Q: The target is a type II toxin-antitoxin system RelE/ParE family toxin from Acidobacteriota: MKQIRFDPNVPAEVRSIGQQTALQILTALHRYAETGVGSVKPLSGEFEGLLRLRVGNYRVLFDETEDTITVHRVLDRKDAYR

The starting antibody Fv, numbered sequentially along each chain, is: VH: QVQLQESGPGLVAPSQSLSITCTVSGFSLRTYAVNWVRQPPGKGLEWLGMIARSGKTYYNSALKSRLSISKDNSKSQVFLKMNSLHTDDTARYYCARMDLGAFDYWGQGTTLTVSS VL: DIVLTQSPASLSASVGETVTITCRASGNIDDNLAWYQQKQGKSPQLLVYSADRLADGVPSRFSGSGSGTQYSLKINSLQPEDFGSYYCQHSDDSSITFGGGTKLEIK

Computed backbone of the complex, before any changes:
Amino acid sequence: MKQIRFDPNVPAEVRSIGQQTALQILTALHRYAETGVGSVKPLSGEFEGLLRLRVGNYRVLFDETEDTITVHRVLDRKDAYR
Amino acid sequence: QVQLQESGPGLVAPSQSLSITCTVSGFSLRTYAVNWVRQPPGKGLEWLGMIARSGKTYYNSALKSRLSISKDNSKSQVFLKMNSLHTDDTARYYCARMDLGAFDYWGQGTTLTVSS
Amino acid sequence: DIVLTQSPASLSASVGETVTITCRASGNIDDNLAWYQQKQGKSPQLLVYSADRLADGVPSRFSGSGSGTQYSLKINSLQPEDFGSYYCQHSDDSSITFGGGTKLEIK
Repeated sequence: MKQIRFDPNVPAEVRSIGQQTALQILTALHRYAETGVGSVKPLSGEFEGLLRLRVGNYRVLFDETEDTITVHRVLDRKDAYR
Repeated sequence: QVQLQESGPGLVAPSQSLSITCTVSGFSLRTYAVNWVRQPPGKGLEWLGMIARSGKTYYNSALKSRLSISKDNSKSQVFLKMNSLHTDDTARYYCARMDLGAFDYWGQGTTLTVSS
Repeated sequence: DIVLTQSPASLSASVGETVTITCRASGNIDDNLAWYQQKQGKSPQLLVYSADRLADGVPSRFSGSGSGTQYSLKINSLQPEDFGSYYCQHSDDSSITFGGGTKLEIK
């Protein structure tokens, strides 16, 4: 399983989400780190090099190396890509 | 240079068990999940199961009671076992590497015939 | 579990024509859909992943589209090597599903 790191702002973003939904997001992220399966799409243009994991109304923006996933943002759908 | 190759017994009698080995090269089983897929003659593709990077396994719910997937990371091998074979299990069996939810590299497949 | 319904099950077309194959999911699959080509006697080959991303080496006459529950593979200007079977595939966190397949034959 790949190591998951959060950028400094991400823990606060996750804490601002209701507990049930935050758990769903973290569970989906963990499964992706373990299996490579999830609603993941490569981004392009100004977000080149990033990936997006979709979990309900939320988007997890991250990048991925051979051994590490670095989460940059966890955003509501309406705020994504801003 | 990514390659997967299946090897298996070819012909097996009903009610017996199947073992197929997938040997991989050009990538690490610690980095990529591997999936098993079968195709009966003249029919479509059926997913059998997956072994994740961590070694956790997932199975097609209809076949779960008869399937077991395991691996040996150091030997670059993934193993499929299937018990209680029926003639309906006659198919070509593939292993495939998963990336971004899709199967980007496939083995050539090995044919299993289940017959008396 | 998600069920994928491909249509048509088979079609005949001539070289140079444009064809579209559809894949409908029983629930929202969030663009987690891939397309494969399988020529007779060969292993499947990945064409499209993440609904609309072309795999490396795939000619630009192939394109994927769709969202939610409705997805399509379009093949512009068919070539002789494009005849064969096509499958859609969805994966979620713990299961993978294939569509029933579409056989594309030369007219």

A: All structures and binding outcomes here are model predictions, not measurements.

Q: What does light-chain Y49->S do?

A: It is predicted to be harmful. This framework tyrosine rests against target P42, which serine is probably too short to reach, and the mutant cannot be placed reliably.

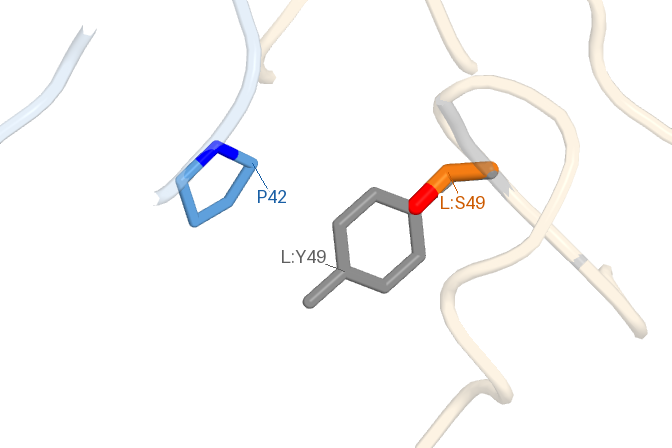
Light-chain Y49->S overlaid on the earlier pose near target P42, with the old side chain gray, the new orange and the target blue. Only one of the repeated predictions is pictured each time, with dashes for its possible hydrogen bonds; some don't hold up in repeat predictions, and the text doesn't count them.

Q: What about heavy-chain S54->H + Y58->I?

A: The design underperforms in silico. In CDR-H2, S54 hydrogen-bonds to target E34 and Y58 lies against target T35. Either contact may suffer, but the new pose is uncertain.

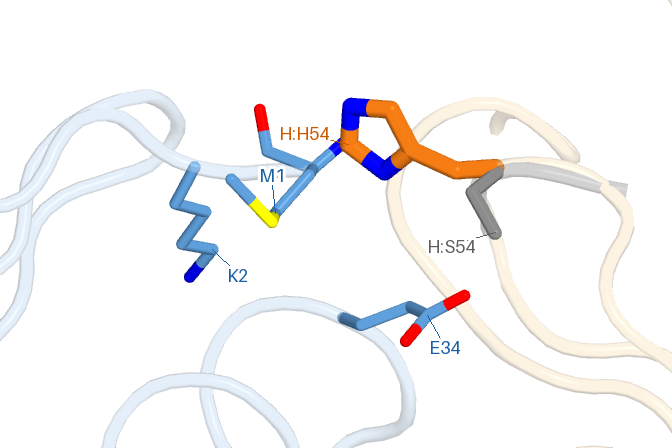
Heavy-chain S54->H overlaid on the earlier pose beside target K2 and E34.

Q: And light-chain S50->L + D93->N?

A: Predicted affinity decreases, with no dependable pose. S50 in CDR-L2 grazes target V40, K41 and P42, while D93 in CDR-L3 meets target R31. Losing negative charge beside that arginine may contribute.

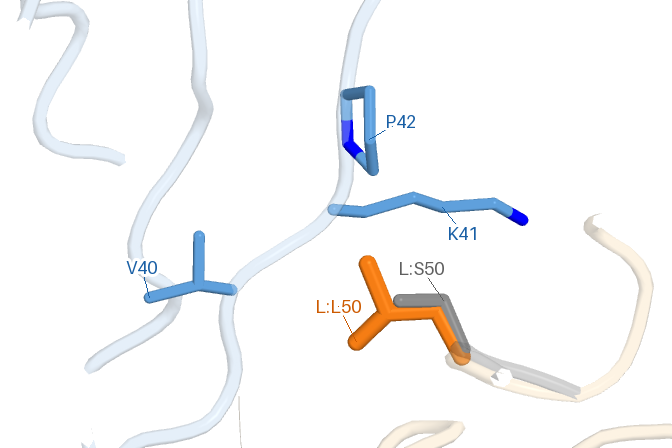
Light-chain S50->L overlaid on the earlier pose near target V40, K41 and P42.

Q: How does heavy-chain S54->Y + K56->Q fare?

A: It is a poorer predicted binder, uncertainly placed. Both original residues contact target E34, so exchanging a small hydroxyl side chain and a positive charge plausibly weakens the hold on that glutamate.

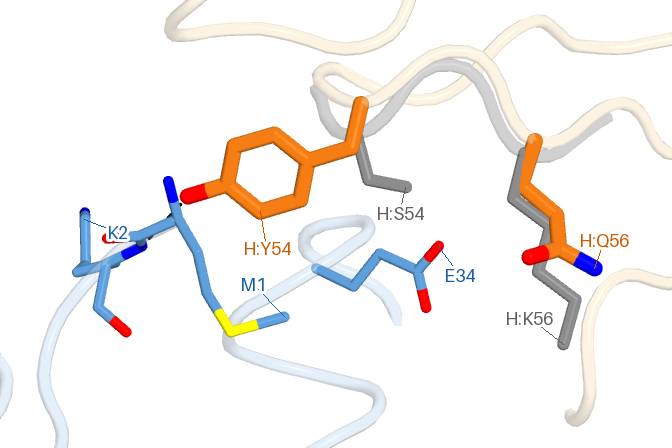
Heavy-chain S54->Y + K56->Q near target M1, K2 and E34.

Q: What follows from heavy-chain R53->F + light-chain R53->N?

A: The design is inferior by the score. Heavy-chain R53 sits against target K2 and E34 and salt-bridges to target E64; light-chain R53 hydrogen-bonds to the target's P42 backbone. Each has a target lysine nearby, but any relief from repulsion seems insufficient, and no clear pose emerges.

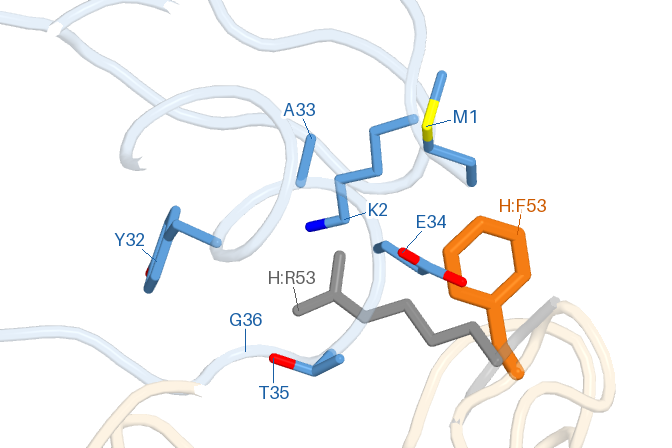
Heavy-chain R53->F overlaid on the earlier pose near target K2 and E34.

Q: Does heavy-chain S54->K + light-chain S91->V help?

A: It is predicted to be harmful. Lysine could in principle pair with target E34, and valine could extend S91's faint contact with target V37, but no reliable structure supports either idea.

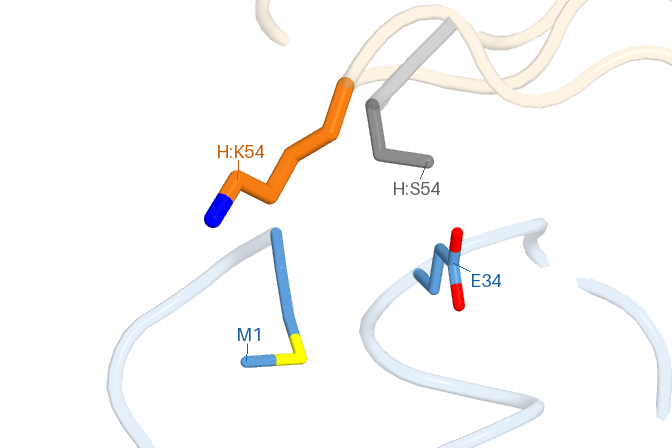
Heavy-chain S54->K beside target M1 and E34.

Q: What about light-chain R53->I + S91->N?

A: This design underperforms in silico, and its placement is unresolved. Isoleucine cannot make a side-chain hydrogen bond to the target's P42 backbone, though asparagine near hydrophobic target V37 could also be responsible.

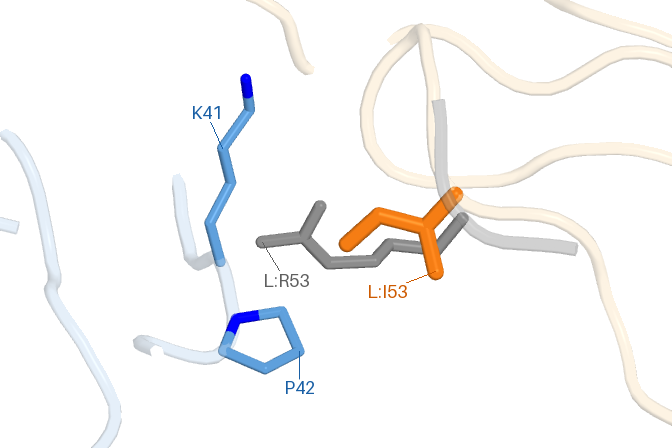
Light-chain R53->I beside target K41 and P42.

Q: And heavy-chain A33->Q + R53->Y?

A: Predicted affinity falls. A33 in CDR-H1 just brushes target T35, so glutamine may crowd it, and tyrosine forfeits the salt bridge to target E64. The pose is too uncertain to tell.

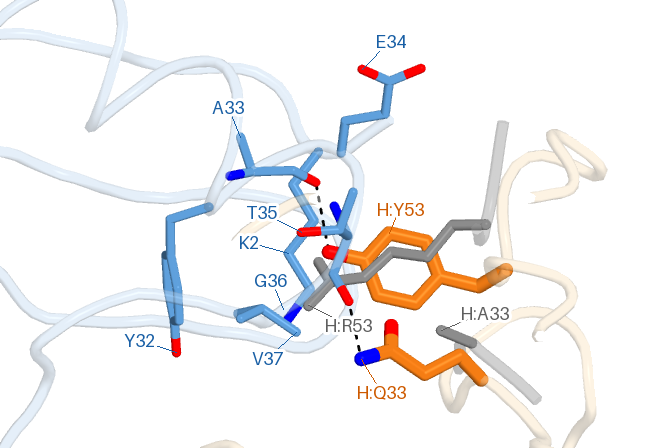
Heavy-chain A33->Q + R53->Y near target K2, E34 and T35.

Q: What if the pair is heavy-chain R53->Y + light-chain D93->E?

A: It too is a poorer predicted binder without a settled pose. Glutamate keeps the negative charge near target R31, which casts suspicion on tyrosine without isolating it.

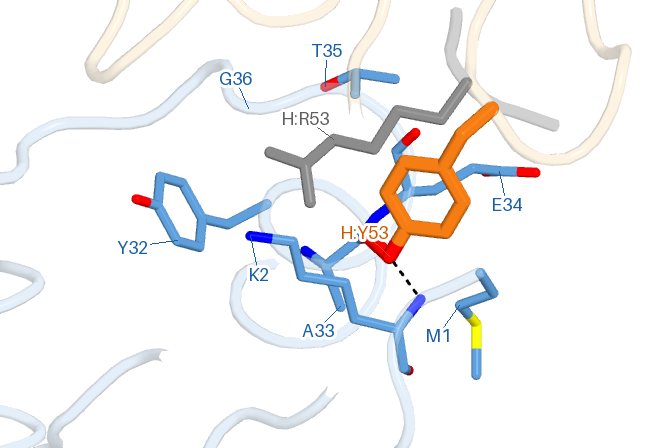
Heavy-chain R53->Y near target K2, E34 and T35.

Q: How about heavy-chain L100->I + light-chain D52->R?

A: By the score, it is inferior. L100 in CDR-H3 lightly touches target Y32, V40 and P42, and D52 lies near target K41. Arginine could repel that lysine, though the mutant's position is doubtful.

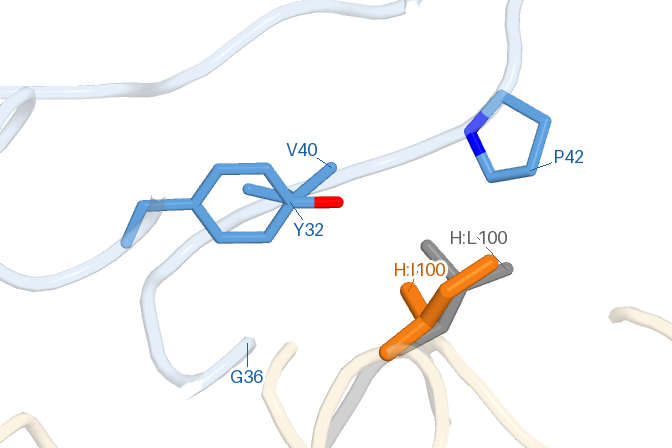
Heavy-chain L100->I overlaid on the earlier pose near target Y32, V40 and P42.

Q: And heavy-chain L100->N + light-chain D31->S?

A: The pair is predicted to be harmful, with no trustworthy pose. It puts a polar amide by a hydrophobic patch and removes D31's salt bridge to target K41, either of which may matter.

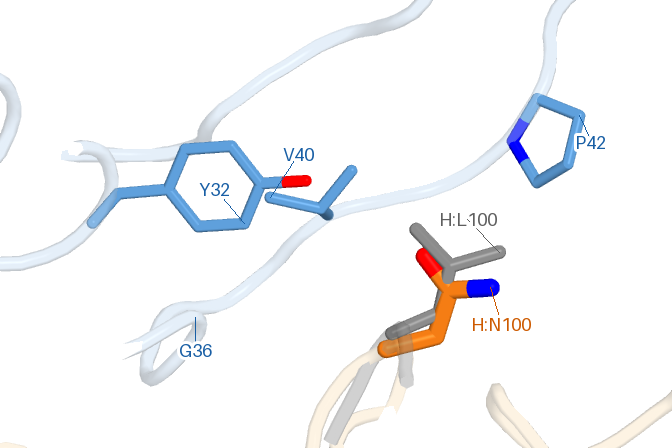
Heavy-chain L100->N near target Y32, V40 and P42.

Q: What does heavy-chain A52->G do?

A: Predicted affinity increases greatly, making this design the incumbent. Alanine presses on target T35, whereas glycine only skims E34 and T35. Heavy-chain A33 and M50 now reach T35, and heavy-chain R53 gains a backbone hydrogen bond to E34, although S54 packs less against it. Removing the methyl group probably lets CDR-H2 settle more closely.

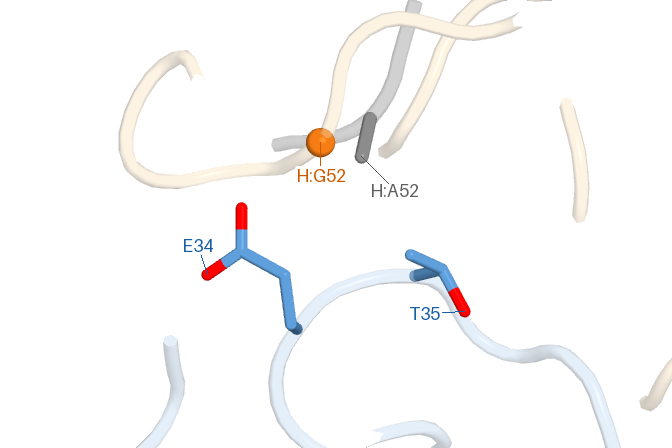
Heavy-chain A52->G beside target E34 and T35.

Q: On that background, what about heavy-chain R53->L + light-chain S50->Q?

A: It outperforms the incumbent in silico and replaces it. Leucine gives up hydrogen bonds to the target's Y32 and A33 backbone but keeps its own backbone bonds to E34, adds contact with target M1 and removes the like charge beside K2.

Glutamine retains serine's bond to the target's V40 backbone, adds one to G38 and lies along S39, V40 and K41. Heavy-chain L100 also gains contact with target Y32. Either mutation could account for the improvement.

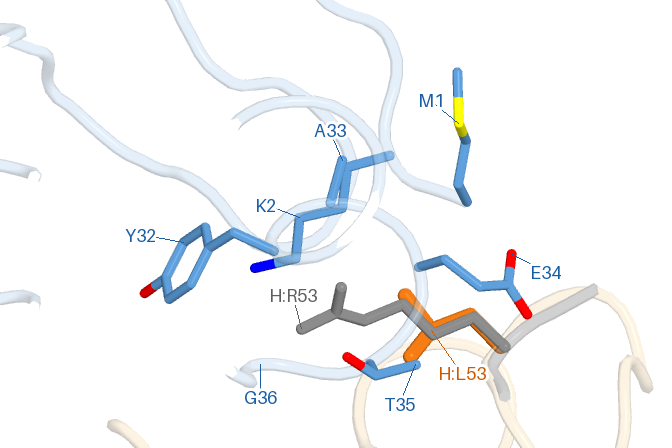
Heavy-chain R53->L near target M1, K2 and E34.

Q: How does heavy-chain L100->V + light-chain D52->T compare?

A: It is a much poorer predicted binder. The shorter valine keeps target V40 but loses Y32, and threonine gives up the salt bridge D52 now makes to target K41. Heavy-chain L53 and light-chain R53 also lose packing against target E34 and K41, respectively.

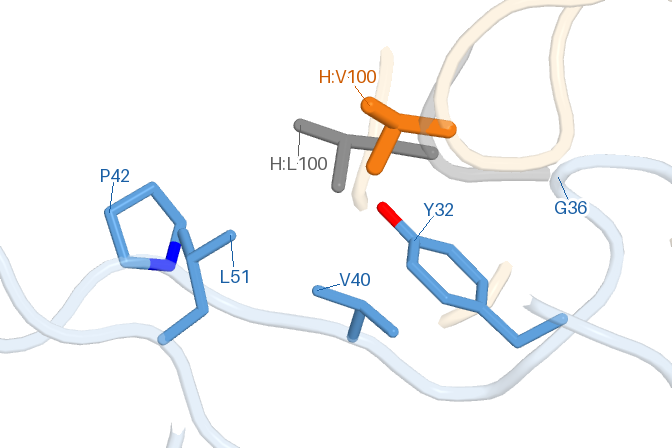
Heavy-chain L100->V near target Y32 and V40.

Q: And heavy-chain S28->K?

A: It is predicted to be harmless but no real help, so the incumbent stays. Serine has no steady contact, while lysine salt-bridges to target E66. An exposed ion pair may barely repay the cost of displacing water.

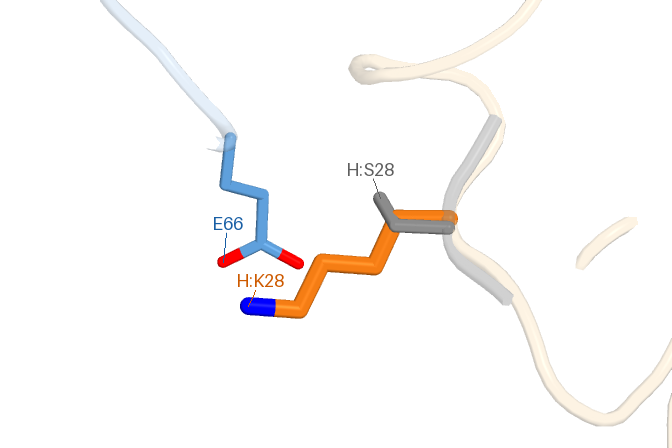
Heavy-chain S28->K beside target E66.

Q: What about heavy-chain G52->R?

A: Predicted affinity drops sharply, and no reliable pose remains. Glycine sits by target E34, but despite the complementary charge, arginine probably cannot fit where even alanine is disfavored.

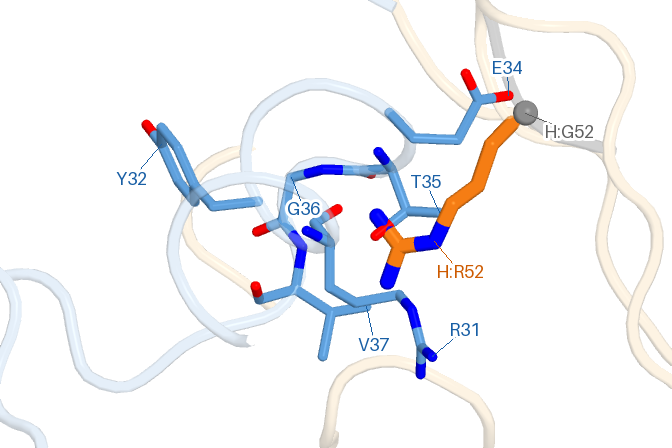
Heavy-chain G52->R overlaid on the earlier pose near target E34 and T35.

Q: And light-chain Y49->W?

A: It is far inferior by the score. Tryptophan still contacts target P42, while light-chain R53 loses its packing against target K41. The larger ring may disturb its neighbors, but the contacts hardly explain so large a drop.

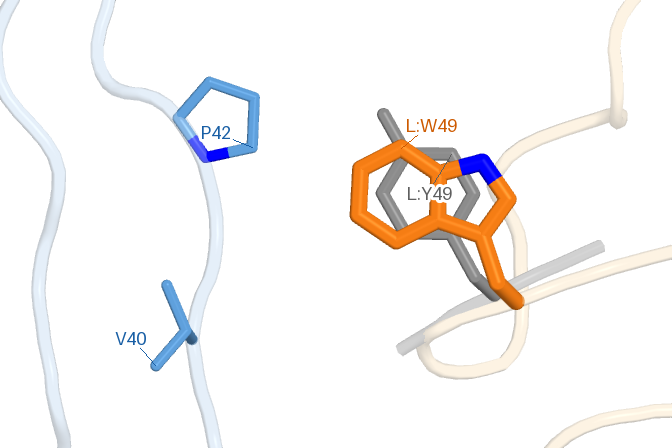
Light-chain Y49->W near target V40 and P42.

Q: What does light-chain N32->T + D92->S do?

A: The design is a better predicted binder and becomes the incumbent. In CDR-L1, threonine trades asparagine's hydrogen bond to the target's G38 backbone for packing against G38, keeping contact with S39. S92, like the aspartate, is marginal, brushing target V37 and now R31.

Light-chain S91 gains a backbone-to-backbone bond with G38, which may offset packing lost between S91 and target V37, light-chain D31 and target K41, and heavy-chain L53 and target E34. The mutations cannot be credited separately.

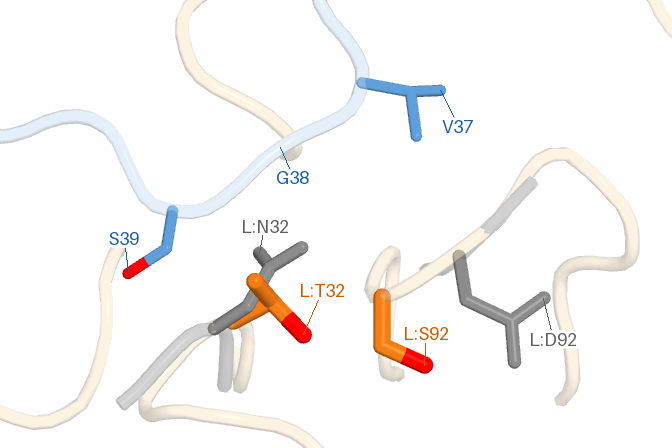
Light-chain N32->T + D92->S near target V37, G38 and S39.

Q: Which design is best overall?

A: The one carrying heavy-chain A52->G + R53->L and light-chain N32->T + S50->Q + D92->S, a far better predicted binder than the start, with a confidently modelled interface: VH: QVQLQESGPGLVAPSQSLSITCTVSGFSLRTYAVNWVRQPPGKGLEWLGMIGLSGKTYYNSALKSRLSISKDNSKSQVFLKMNSLHTDDTARYYCARMDLGAFDYWGQGTTLTVSS VL: DIVLTQSPASLSASVGETVTITCRASGNIDDTLAWYQQKQGKSPQLLVYQADRLADGVPSRFSGSGSGTQYSLKINSLQPEDFGSYYCQHSSDSSITFGGGTKLEIK

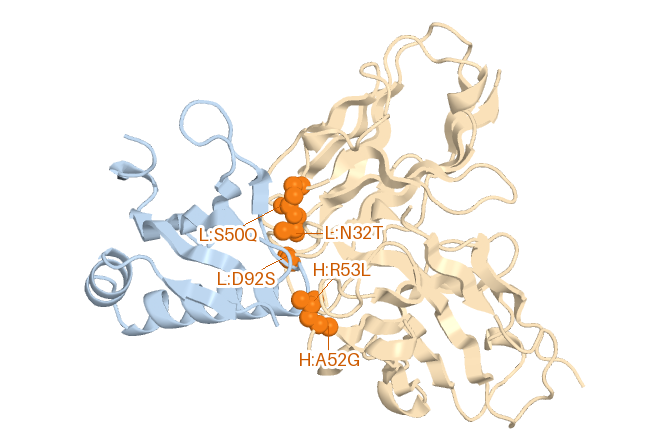
The final complex, with the target pale blue, the binder pale orange and mutated side chains as orange spheres.

Q: What does this target want from a binder?

A: Around target E34 and T35, the predictions favor a close-fitting heavy chain: glycine at 52, backbone hydrogen bonds from 53, a small hydroxyl at 54, and A33, M50 and Y58 against T35. Leucine suits heavy-chain 53 beside target M1 and K2, and heavy-chain 100 against target Y32 and V40.

Along the target's G38 to P42 stretch, they favor backbone hydrogen bonds from light-chain Q50, R53 and S91, compact packing from light-chain T32, and acidic light-chain D31 and D52 facing target K41, with D31 also reaching target R54.

They disfavor bulk at heavy-chain 52 and swapping light-chain Y49 for serine or tryptophan. Aromatics at heavy-chain 53, larger residues at heavy-chain 54 and replacements for heavy-chain L100 also look unfavorable, though that evidence comes only from paired mutations.